# Varying an antibody Fv against a bacterial DUF3151 protein

A tryptophan lies in a loop of the target, a bacterial DUF3151 domain-containing protein, followed closely by a glutamate, a proline, a glycine and an aspartate. An antibody Fv was modelled against this acidic stretch and its surroundings. All structures and outcomes here were computed by structure prediction, and none was measured in an assay.

Target sequence: MAKDPSDVSAPDQENAGEGVVLADSSVISALSAQGREHFNDVAKDHLNSPLVWALLAEGALLTGSESSDMAAYSYASTGVFLGRQLLEEAGWEPGDTLLWQHLPNQGLIRAMRARAQAARRLGAEEESTQLWADLEELCPDLPQ

Starting Fv: VH: EVQLQESGTELVKPGASVKISCKASGYTFTNHYIHWVKQRPEQGLEWIGYIFPKSGKTKYNEKFKVKATLTADQSSSTAYMQLNSLTSEDSAVYFCKRGGDGGYLKSYWGQGTTLTVSS VL: DIELTQSPSSLSASLGGKVTITCKASQDISKSLGWYQHKPGKGPRLLIHYASKLVPGIPSRFRGSGSGRDYSFSISNLEGGDIATYYCLQSYVSFTFGGGTKLEIK

Structure prediction before any mutation:
């Protein structure tokens, strides 16, 4: 059974002051425990994880065909959708950031980046430019 | 520990300008927005605007767009608010507040700066 | 701009009692609403975020609820330390405070 939202415990206080942290850590633990070669098995148990969809999108971008770029756009868009839900649940507001230094945040951030990359390859230049601008404001510590 | 230290009490004459500071410590200054809030007893709290210190980008409540100017200095980890053409309506306590904490984290506010505009 | 209509503007209640404060938004704000306690000489203190979620360390006698445009906040088992002004704040697309509710305890 899904837990009642009113029963959810408060986050650990040692993370106080470090900014918003998304609830996307379980997939990181599972990948660590089972290894990346077992990604498909891990992914099936974490279909609601933005990181799962970001990794699928990044893989499709490596293939580099038009059909794989379309797939990357679709996977990345799913990751962004799920990640925005996690943002709302975490209490993120306009005028907040989402830092790369927190691993659970990287799923949404990578999904946004992959979507921007796919959009550019597919000729959606204005969408790509807007996504990069949004990402720069959202994630100030994004690696180059 | 995150701290926001504001400048102290200011007593100024009508028509003057004042620049209130908010010095941040305990975190990476460029990782978070700084918001400004005005408090008067009979009008409650009003949001003035925010600044993103990394880019200098600002957003203002339309009511304050002419009155207030927000800036930030990355080298000193300090945000500033300048208030121009002061009147008695500007007499208030002004708070800075860090963004980016979400609902599971503590709110980080400065201690407030009391501004009194009197002739 | 999103307006918040906070009611009432003042309350008087007894120790151990319960009070309820409401906040109505001019449009749907998708639970992007917080409740703040403000005492003179201190910065505002966040009590509740996302309409109903308690901030860590806040007693459960503080409660929030609501969705869409209509939001409610209550304090049960009132204590002397609850004397303050309470504000709702929306953060959906911008930031707007409610007009505030001054709580006095007899």
């Amino acid at each position: 059974m899904a837990k009642d939202p009113s029963d959810v415990s408060a986050p650990d206080q040692e993370n106080a002051g470090e900014g918003v942290v998304l609830a996307d850590s379980s997939v990181i633990s599972a990948l660590s425990a089972q290894g990346r070669e077992h990604f498909n098995d891990v992914a099936k148990d974490h279909l609601n994880s933005p990181l799962v969809w970001a990794l699928l999108a990044e893989g499709a971008l490596l293939t580099g065909s038009e059909s794989s770029d379309m797939a990357a756009y679709s996977y990345a868009s799913t990751g962004v959708f799920l990640g925005r839900q996690l943002l709302e649940e975490a209490g993120w507001e306009p005028g907040d950031t989402l830092l790369w230094q927190h691993l659970p945040n990287q799923g949404l951030i990578r999904a946004m980046r992959a979507r921007a990359q796919a959009a550019r390859r597919l000729g959606a230049e204005e969408e790509s430019t807007q996504l990069w601008a949004d990402l720069e404001e959202l994630c100030p510590d994004l690696p180059q | 520990e995150v701290q926001l230290q504001e400048s102290g009490t200011e007593l100024v004459k009508p028509g003057a300008s004042v620049k209130i500071s908010c010095k941040a410590s305990g975190y990476t200054f460029t990782n978070h927005y700084i918001h400004w809030v005005k408090q008067r007893p009979e009008q409650g709290l009003e949001w003035i605007g925010y600044i993103f210190p990394k880019s200098g980008k600002t957003k203002y409540n339309e009511k304050f767009k002419v009155k207030a100017t927000l800036t930030a200095d990355q080298s000193s980890s300090t945000a500033y608010m300048q208030l121009n053409s002061l009147t008695s309506e500007d007499s208030a306590v002004y708070f800075c507040k860090r963004g980016g904490d979400g609902g599971y984290l503590k709110s980080y506010w400065g201690q407030g700066t009391t501004l009194t505009v009197s002739s | 701009d999103i307006e918040l209509t906070q009611s009432p503007s003042s309350l008087s209640a007894s120790l151990g009692g319960k009070v309820t404060i409401t906040c109505k938004a001019s449009q749907d704000i998708s639970k992007s609403l917080g409740w703040y306690q403000h005492k003179p000489g201190k910065g505002p203190r966040l009590l509740i975020h996302y309409a109903s979620k308690l901030v860590p360390g806040i007693p459960s006698r503080f409660r929030g609820s609501g969705s869409g445009r209509d939001y409610s906040f209550s304090i049960s088992n009132l204590e002397g330390g609850d004397i303050a002004t309470y504000y709702c704040l929306q953060s959906y697309v911008s930031f707007t405070f409610g007009g505030g509710t001054k709580l006095e305890i007899k």

Heavy- and light-chain residues carry the prefixes H: and L:, and target residues carry none. Numbering is sequential along each chain and follows no antibody scheme. Each variant was built on, and compared with, the best design so far, called the baseline.

In the starting model, H:N31, H:Y33 and H:F52 gathered around T97, while CDR-H3 hydrogen-bonded to G17, A90 and D96. From the light chain, L:F95 rested on P94.

## H:G100A/L:P56M

Predicted affinity fell sharply with H:G100A/L:P56M. The backbone of H:G100 had hydrogen-bonded to D96, whereas L:P56, in CDR-L2, had only grazed A10 and P11. The variant could not be placed reliably. Even a methyl group can restrict a glycine-rich loop, but either change could have been responsible.

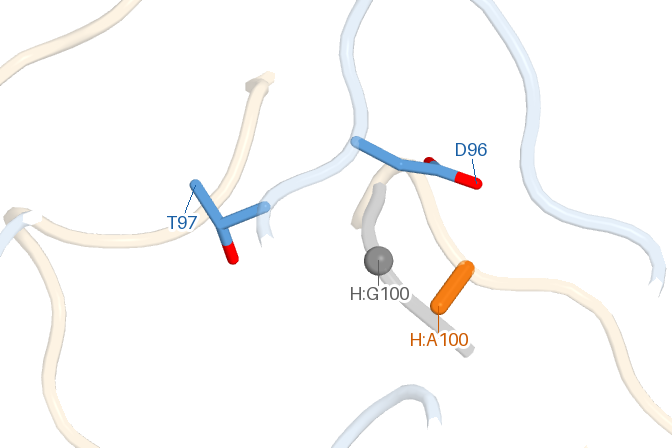
H:G100A near D96 and T97, overlaid on the baseline pose, with the old side chain gray, the new one orange and target residues blue. In every panel, a dashed line is a polar contact in that particular model; the text follows the consensus of the predictions, so the two can differ.

## H:G100R

H:G100R alone was strongly disfavored by the calculation, and its binding mode was uncertain. Arginine might seem a natural partner for D96, but the existing bond came from the backbone. The position probably needed glycine's small size or conformational freedom more than a complementary charge.

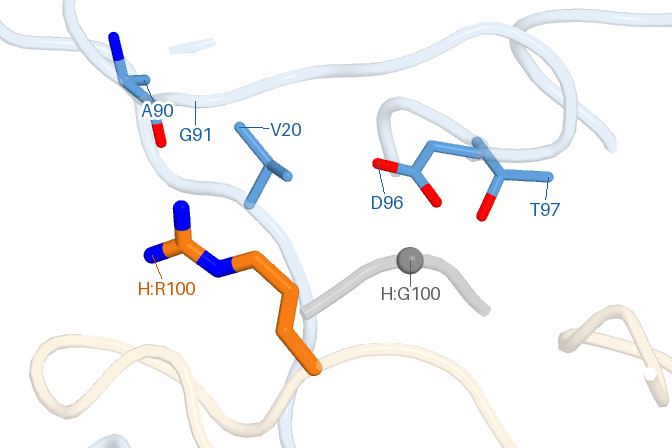
H:G100R overlaid on the baseline pose, near V20, A90, G91 and D96.

## H:D101S

The predicted effect of H:D101S was positive. The CDR-H3 aspartate had brushed G17, G19 and V20, and the serine lightly touched D96. L:F95 gained packing against G95, although the backbone bonds from H:G100 to D96 and H:G103 to A90 disappeared. Removing a negative charge near an acidic surface may have outweighed those losses. This variant became the baseline.

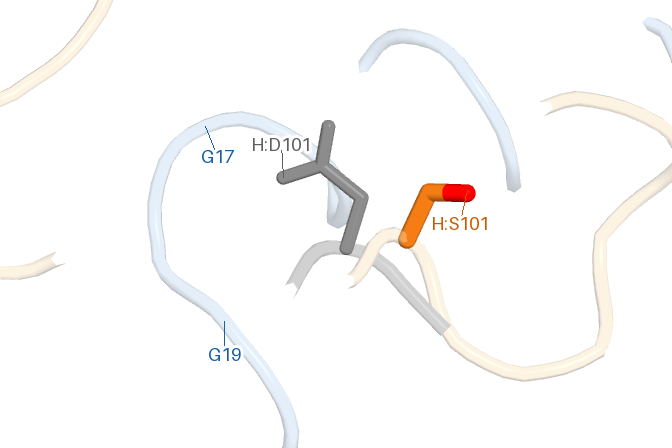
H:D101S with G17 and G19.

## L:Y50V/L:S91T

L:Y50V/L:S91T ranked far better. In CDR-L2, valine retained little of the tyrosine's packing against E88. In CDR-L3, threonine lay against P94 as serine had, with an extra methyl group suited to the nonpolar proline ring.

The gains appeared in the heavy chain: H:K59 formed a salt bridge with E137, the H:G100 backbone bonded to E93, and H:L105 packed against W92. The pair may have let the Fv settle more closely, though neither change could be credited separately. Both were carried into the baseline.

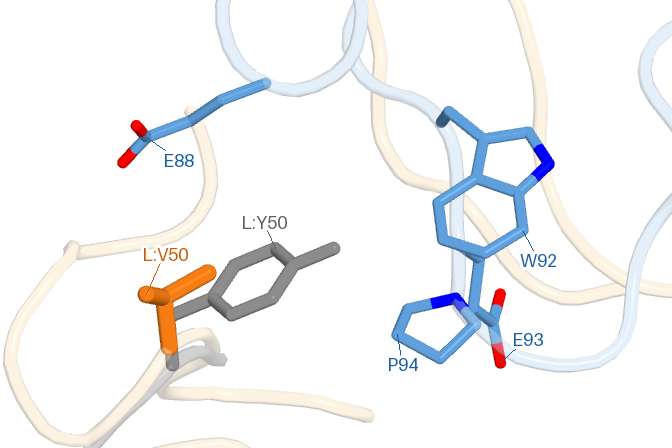
L:Y50V with E88, W92, E93 and P94.

## H:N31Q

With H:N31Q, the Fv was expected to be a much weaker binder. In the baseline, this CDR-H1 asparagine hydrogen-bonded to Q101 and the E18 backbone, bonded to T97 through its own backbone, and packed against L99. With glutamine, no dependable complex emerged. The amide was preserved but extended by a methylene, suggesting that the network depended on exact reach.

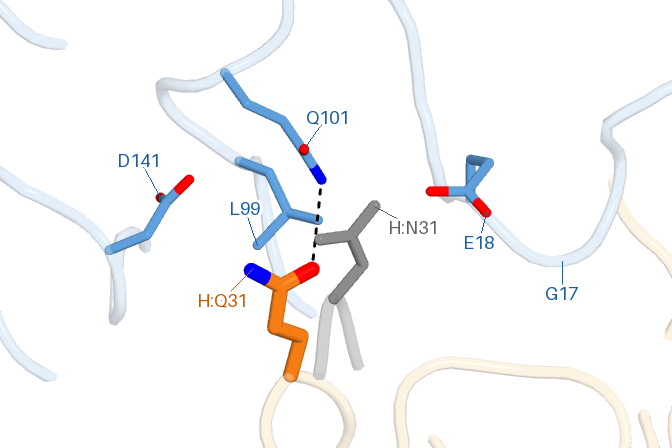
H:N31Q with E18, L99 and Q101.

## H:S107D/L:F95V

The calculation strongly disfavored H:S107D/L:F95V and left its placement unresolved. H:S107 had hydrogen-bonded to E93, and L:F95 had covered P94 and G95. Aspartate would set like charges together, while valine would offer less surface than the aromatic ring. Either could account for the result.

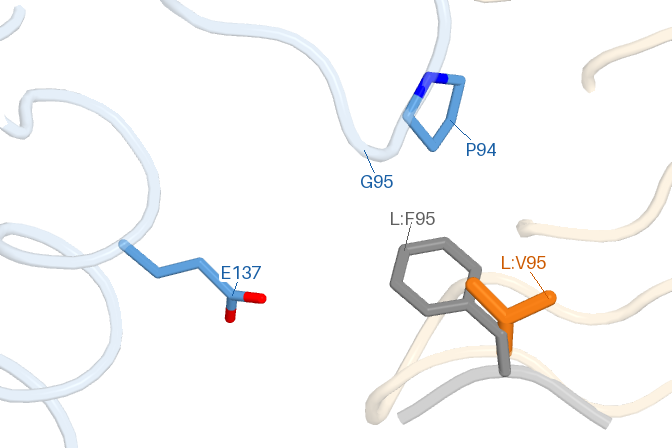
L:F95V overlaid on the baseline pose, near P94, G95 and E137.

## H:Y50E/H:L105T

H:Y50E/H:L105T ranked far worse. H:Y50, in CDR-H2, had both packed against E137 and hydrogen-bonded to it, while H:L105 had lain along G91, W92 and E93. No convincing pose was found. Glutamate could repel E137, and the shorter, more polar threonine might cover the tryptophan loop poorly.

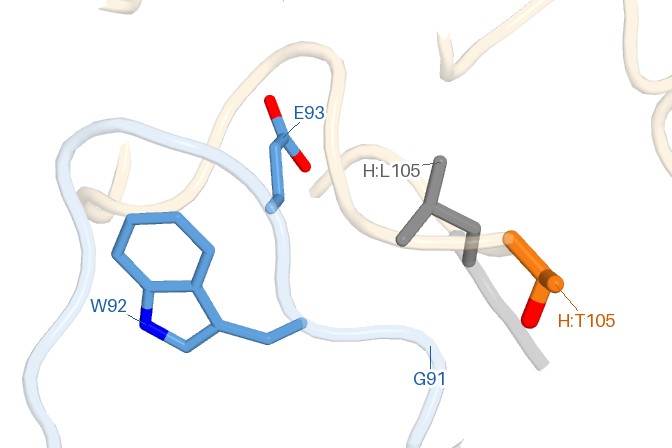
H:L105T overlaid on the baseline pose, near G91, W92 and E93.

## H:G100E/H:S101L

The predicted effect of H:G100E/H:S101L was strongly negative, with no reliable geometry to inspect. H:G100 had bonded to E93 through its backbone, and H:S101 had come to rest against G19 in the baseline. The pair plausibly crowded this turn while adding an acid near E93 and D96.

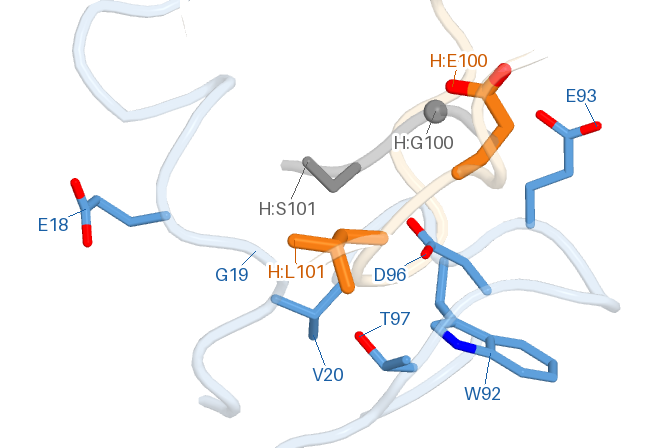
H:G100E/H:S101L overlaid on the baseline pose, near G19, E93 and D96.

## H:L105Y

Predicted affinity dropped steeply with H:L105Y. Leucine had fitted against G91, W92 and E93, but tyrosine made no lasting contact and the Fv shifted. H:H32 lost its hydrogen bond to D96, H:H35 its packing against G95, and H:K59 its salt bridge with E137. The long, rigid side chain apparently could not take leucine's place, with consequences across the interface.

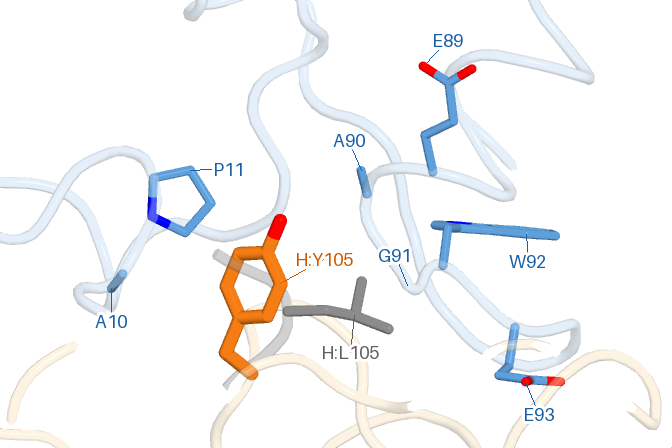
H:L105Y with G91, W92 and E93.

## H:G99L/H:G100K

H:G99L/H:G100K was expected to bind far more weakly. H:G99 had skimmed E93 and D96, beside the backbone bond from H:G100 to E93. The variant's position on the target was uncertain. Replacing consecutive glycines probably crowded or stiffened CDR-H3 more than lysine's charge could offset.

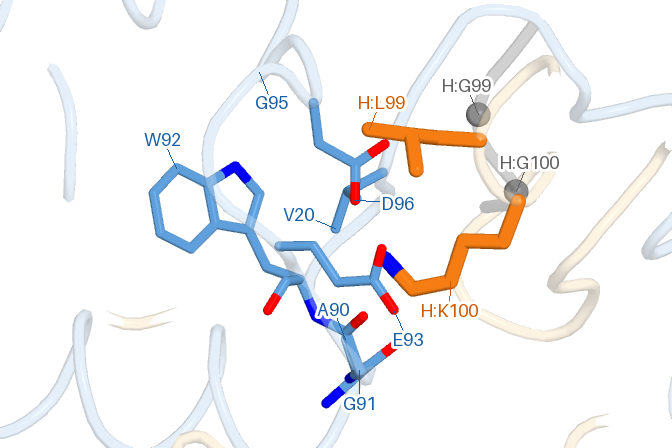
H:G99L/H:G100K with W92, E93, G95 and D96.

## H:Y50V/H:S101I

The ranking was much worse for H:Y50V/H:S101I, which gave no trustworthy pose. Valine lacked the hydroxyl and ring that H:Y50 had presented to E137. Isoleucine added branched bulk where serine had met G19. Lost contact and crowding were both plausible causes.

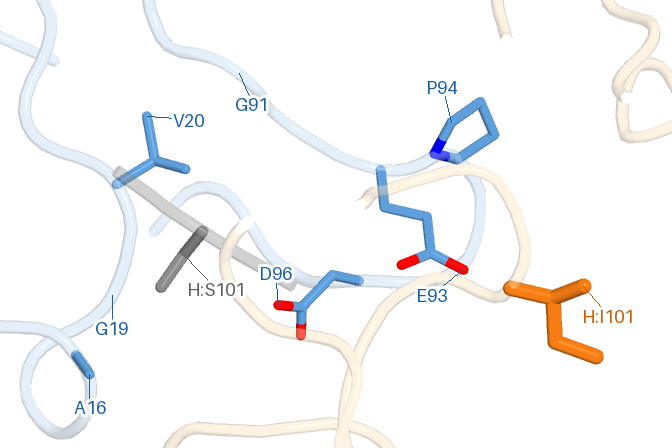
H:S101I overlaid on the baseline pose, near G19, V20 and D96.

## H:Y104L/H:Y108H

H:Y104L/H:Y108H was heavily disfavored by the calculation, and no well-defined complex resulted. H:Y104 had made no consistent target contact in the baseline, and H:Y108 had only brushed A16. The contacts therefore did not explain the outcome, although the tyrosines may have supported the shape of CDR-H3.

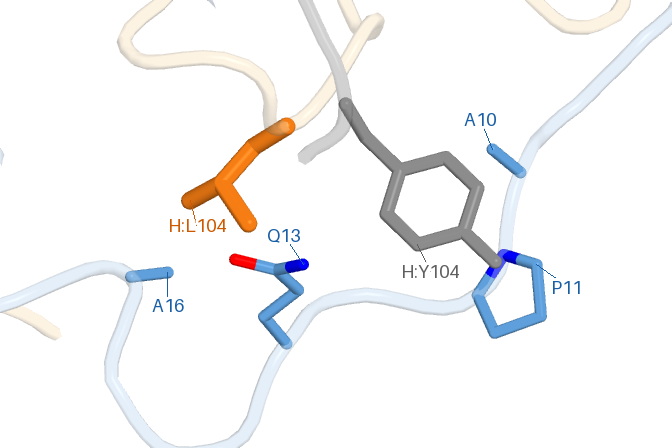
H:Y104L overlaid on the baseline pose, near P11, Q13 and A16.

## H:S101R/H:S107D

For H:S101R/H:S107D, predicted affinity fell a long way and the pose was in doubt. A long, charged side chain replaced the serine against G19, and an acid replaced the hydroxyl bonded to E93. Both variants containing H:S107D thus fared poorly, consistent with repulsion, but neither isolated it.

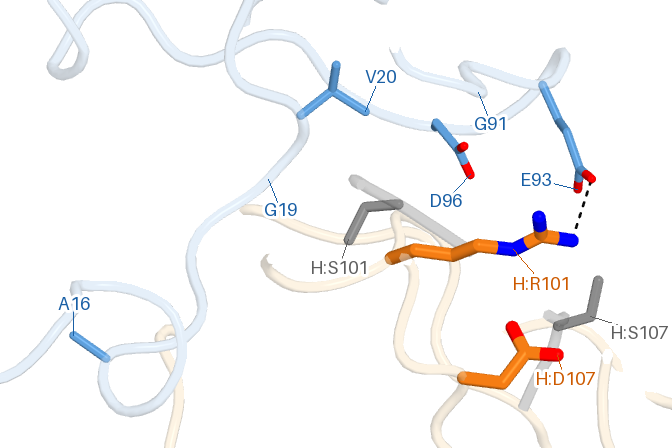
H:S101R/H:S107D with G19, V20, E93 and D96.

## H:S101T/L:F95Q

H:S101T/L:F95Q had a large negative predicted effect. Threonine grazed E93 and D96 instead of packing against G19, and glutamine held no contact where phenylalanine had covered P94 and G95. The Fv moved, losing the hydrogen bonds from H:Y50 to E137 and H:S107 to E93. A flexible amide may have been a poor substitute for the ring, though threonine could also have contributed.

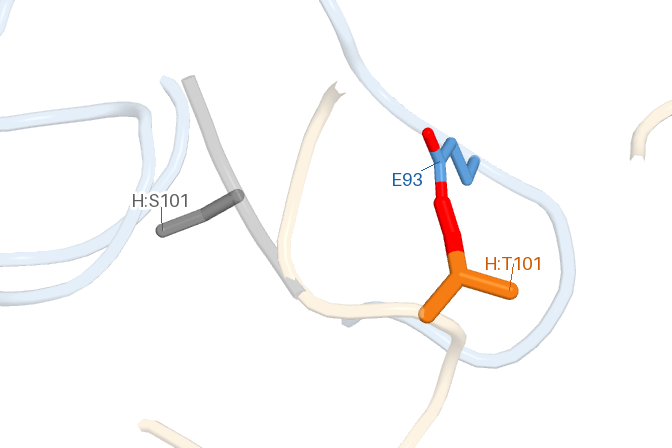
H:S101T near E93, with the baseline Fv overlaid on the variant's pose.

## H:S101G/H:Y108K

A much weaker binder was expected from H:S101G/H:Y108K. Glycine gave up the packing against G19 and only brushed D96, while lysine lost the tyrosine's slight contact with A16. In the shifted pose, H:G100 no longer bonded to E93 and H:L105 left W92. Either change may have loosened CDR-H3.

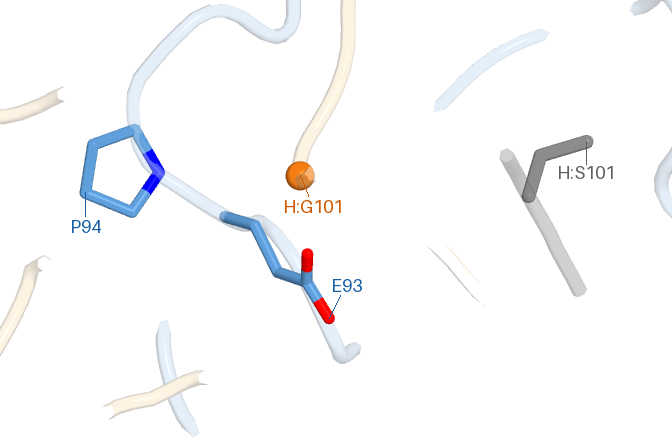
H:S101G near E93 and P94, with the baseline Fv overlaid on the variant's pose.

## H:S101D/L:T91S

H:S101D/L:T91S, which restored two starting residues, ranked far worse. Aspartate made no stable contact in place of serine's with G19, and L:S91 scarcely reached P94. The pose moved, recovering the original bonds from H:R98 to G17 and H:G100 to D96. However, H:H32 lost its bond to D96, and E93 lost both H:G100 and a salt bridge with H:K97. The retained L:Y50V was evidently not enough to hold the baseline arrangement.

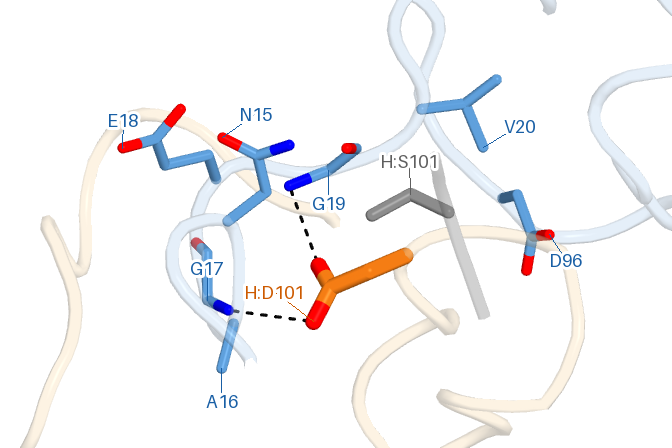
H:S101D with G17, G19, V20 and D96.

## H:S101Q/L:T91I

The calculation went strongly against H:S101Q/L:T91I and could not settle on a pose. Glutamine lengthened the side chain facing G19, and isoleucine enlarged the one against P94 while removing its hydroxyl. Either site may have had little spare room.

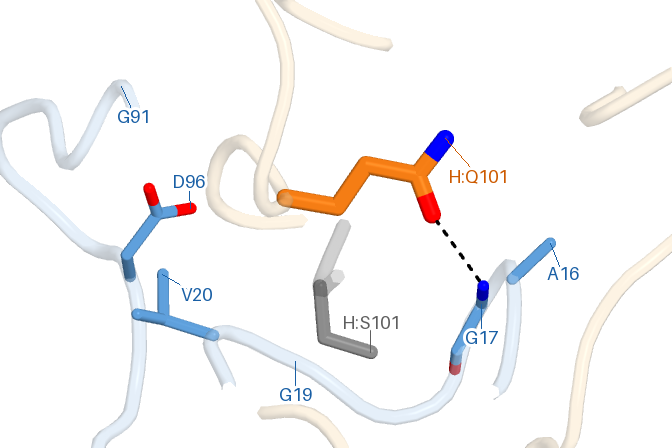
H:S101Q with G17, G19, V20 and D96.

## The resulting design

The best design was H:D101S/L:Y50V/L:S91T. It ranked far better than the start, and its interface was predicted with confidence.

Final Fv: VH: EVQLQESGTELVKPGASVKISCKASGYTFTNHYIHWVKQRPEQGLEWIGYIFPKSGKTKYNEKFKVKATLTADQSSSTAYMQLNSLTSEDSAVYFCKRGGSGGYLKSYWGQGTTLTVSS VL: DIELTQSPSSLSASLGGKVTITCKASQDISKSLGWYQHKPGKGPRLLIHVASKLVPGIPSRFRGSGSGRDYSFSISNLEGGDIATYYCLQTYVSFTFGGGTKLEIK

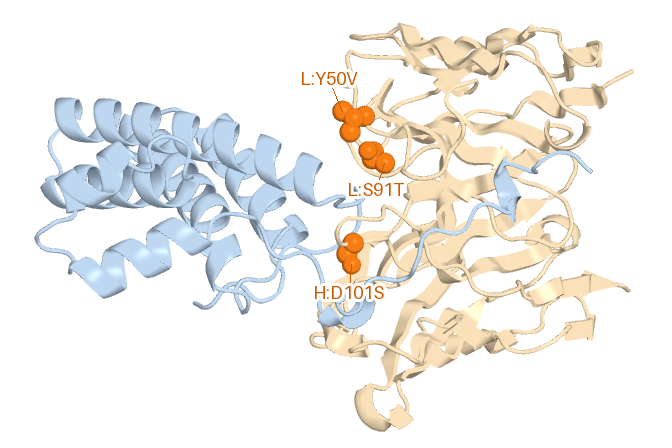
The final complex, with the target pale blue, the Fv pale orange, and the side chains of H:D101S/L:Y50V/L:S91T as orange spheres.

## What the predictions favored at this site

The predictions favored hydrogen-bond donors and positive charges around the target's acids. E93 was held by H:K97, H:S107, L:Y36 and the H:G100 backbone, D96 by H:H32, and E137 by H:Y50 and H:K59. Nonpolar contacts complemented these bonds, with H:L105 against W92, L:T91 and L:F95 against P94, and H:Y33 and H:F52 against T97.

Single changes gave the clearest guidance: a short amide at H:31, glycine at H:100, neutral serine over aspartate at H:101, and leucine over tyrosine at H:105. Valine at L:50 and threonine at L:91 were favored as a pair.

Other paired changes suggested, less firmly, keeping the aromatic rings at H:50 and L:95 and avoiding new acids opposite E93 or E137. Above all, the predictions argued against added bulk at H:99 to H:101, even when it brought a positive charge toward this acidic surface.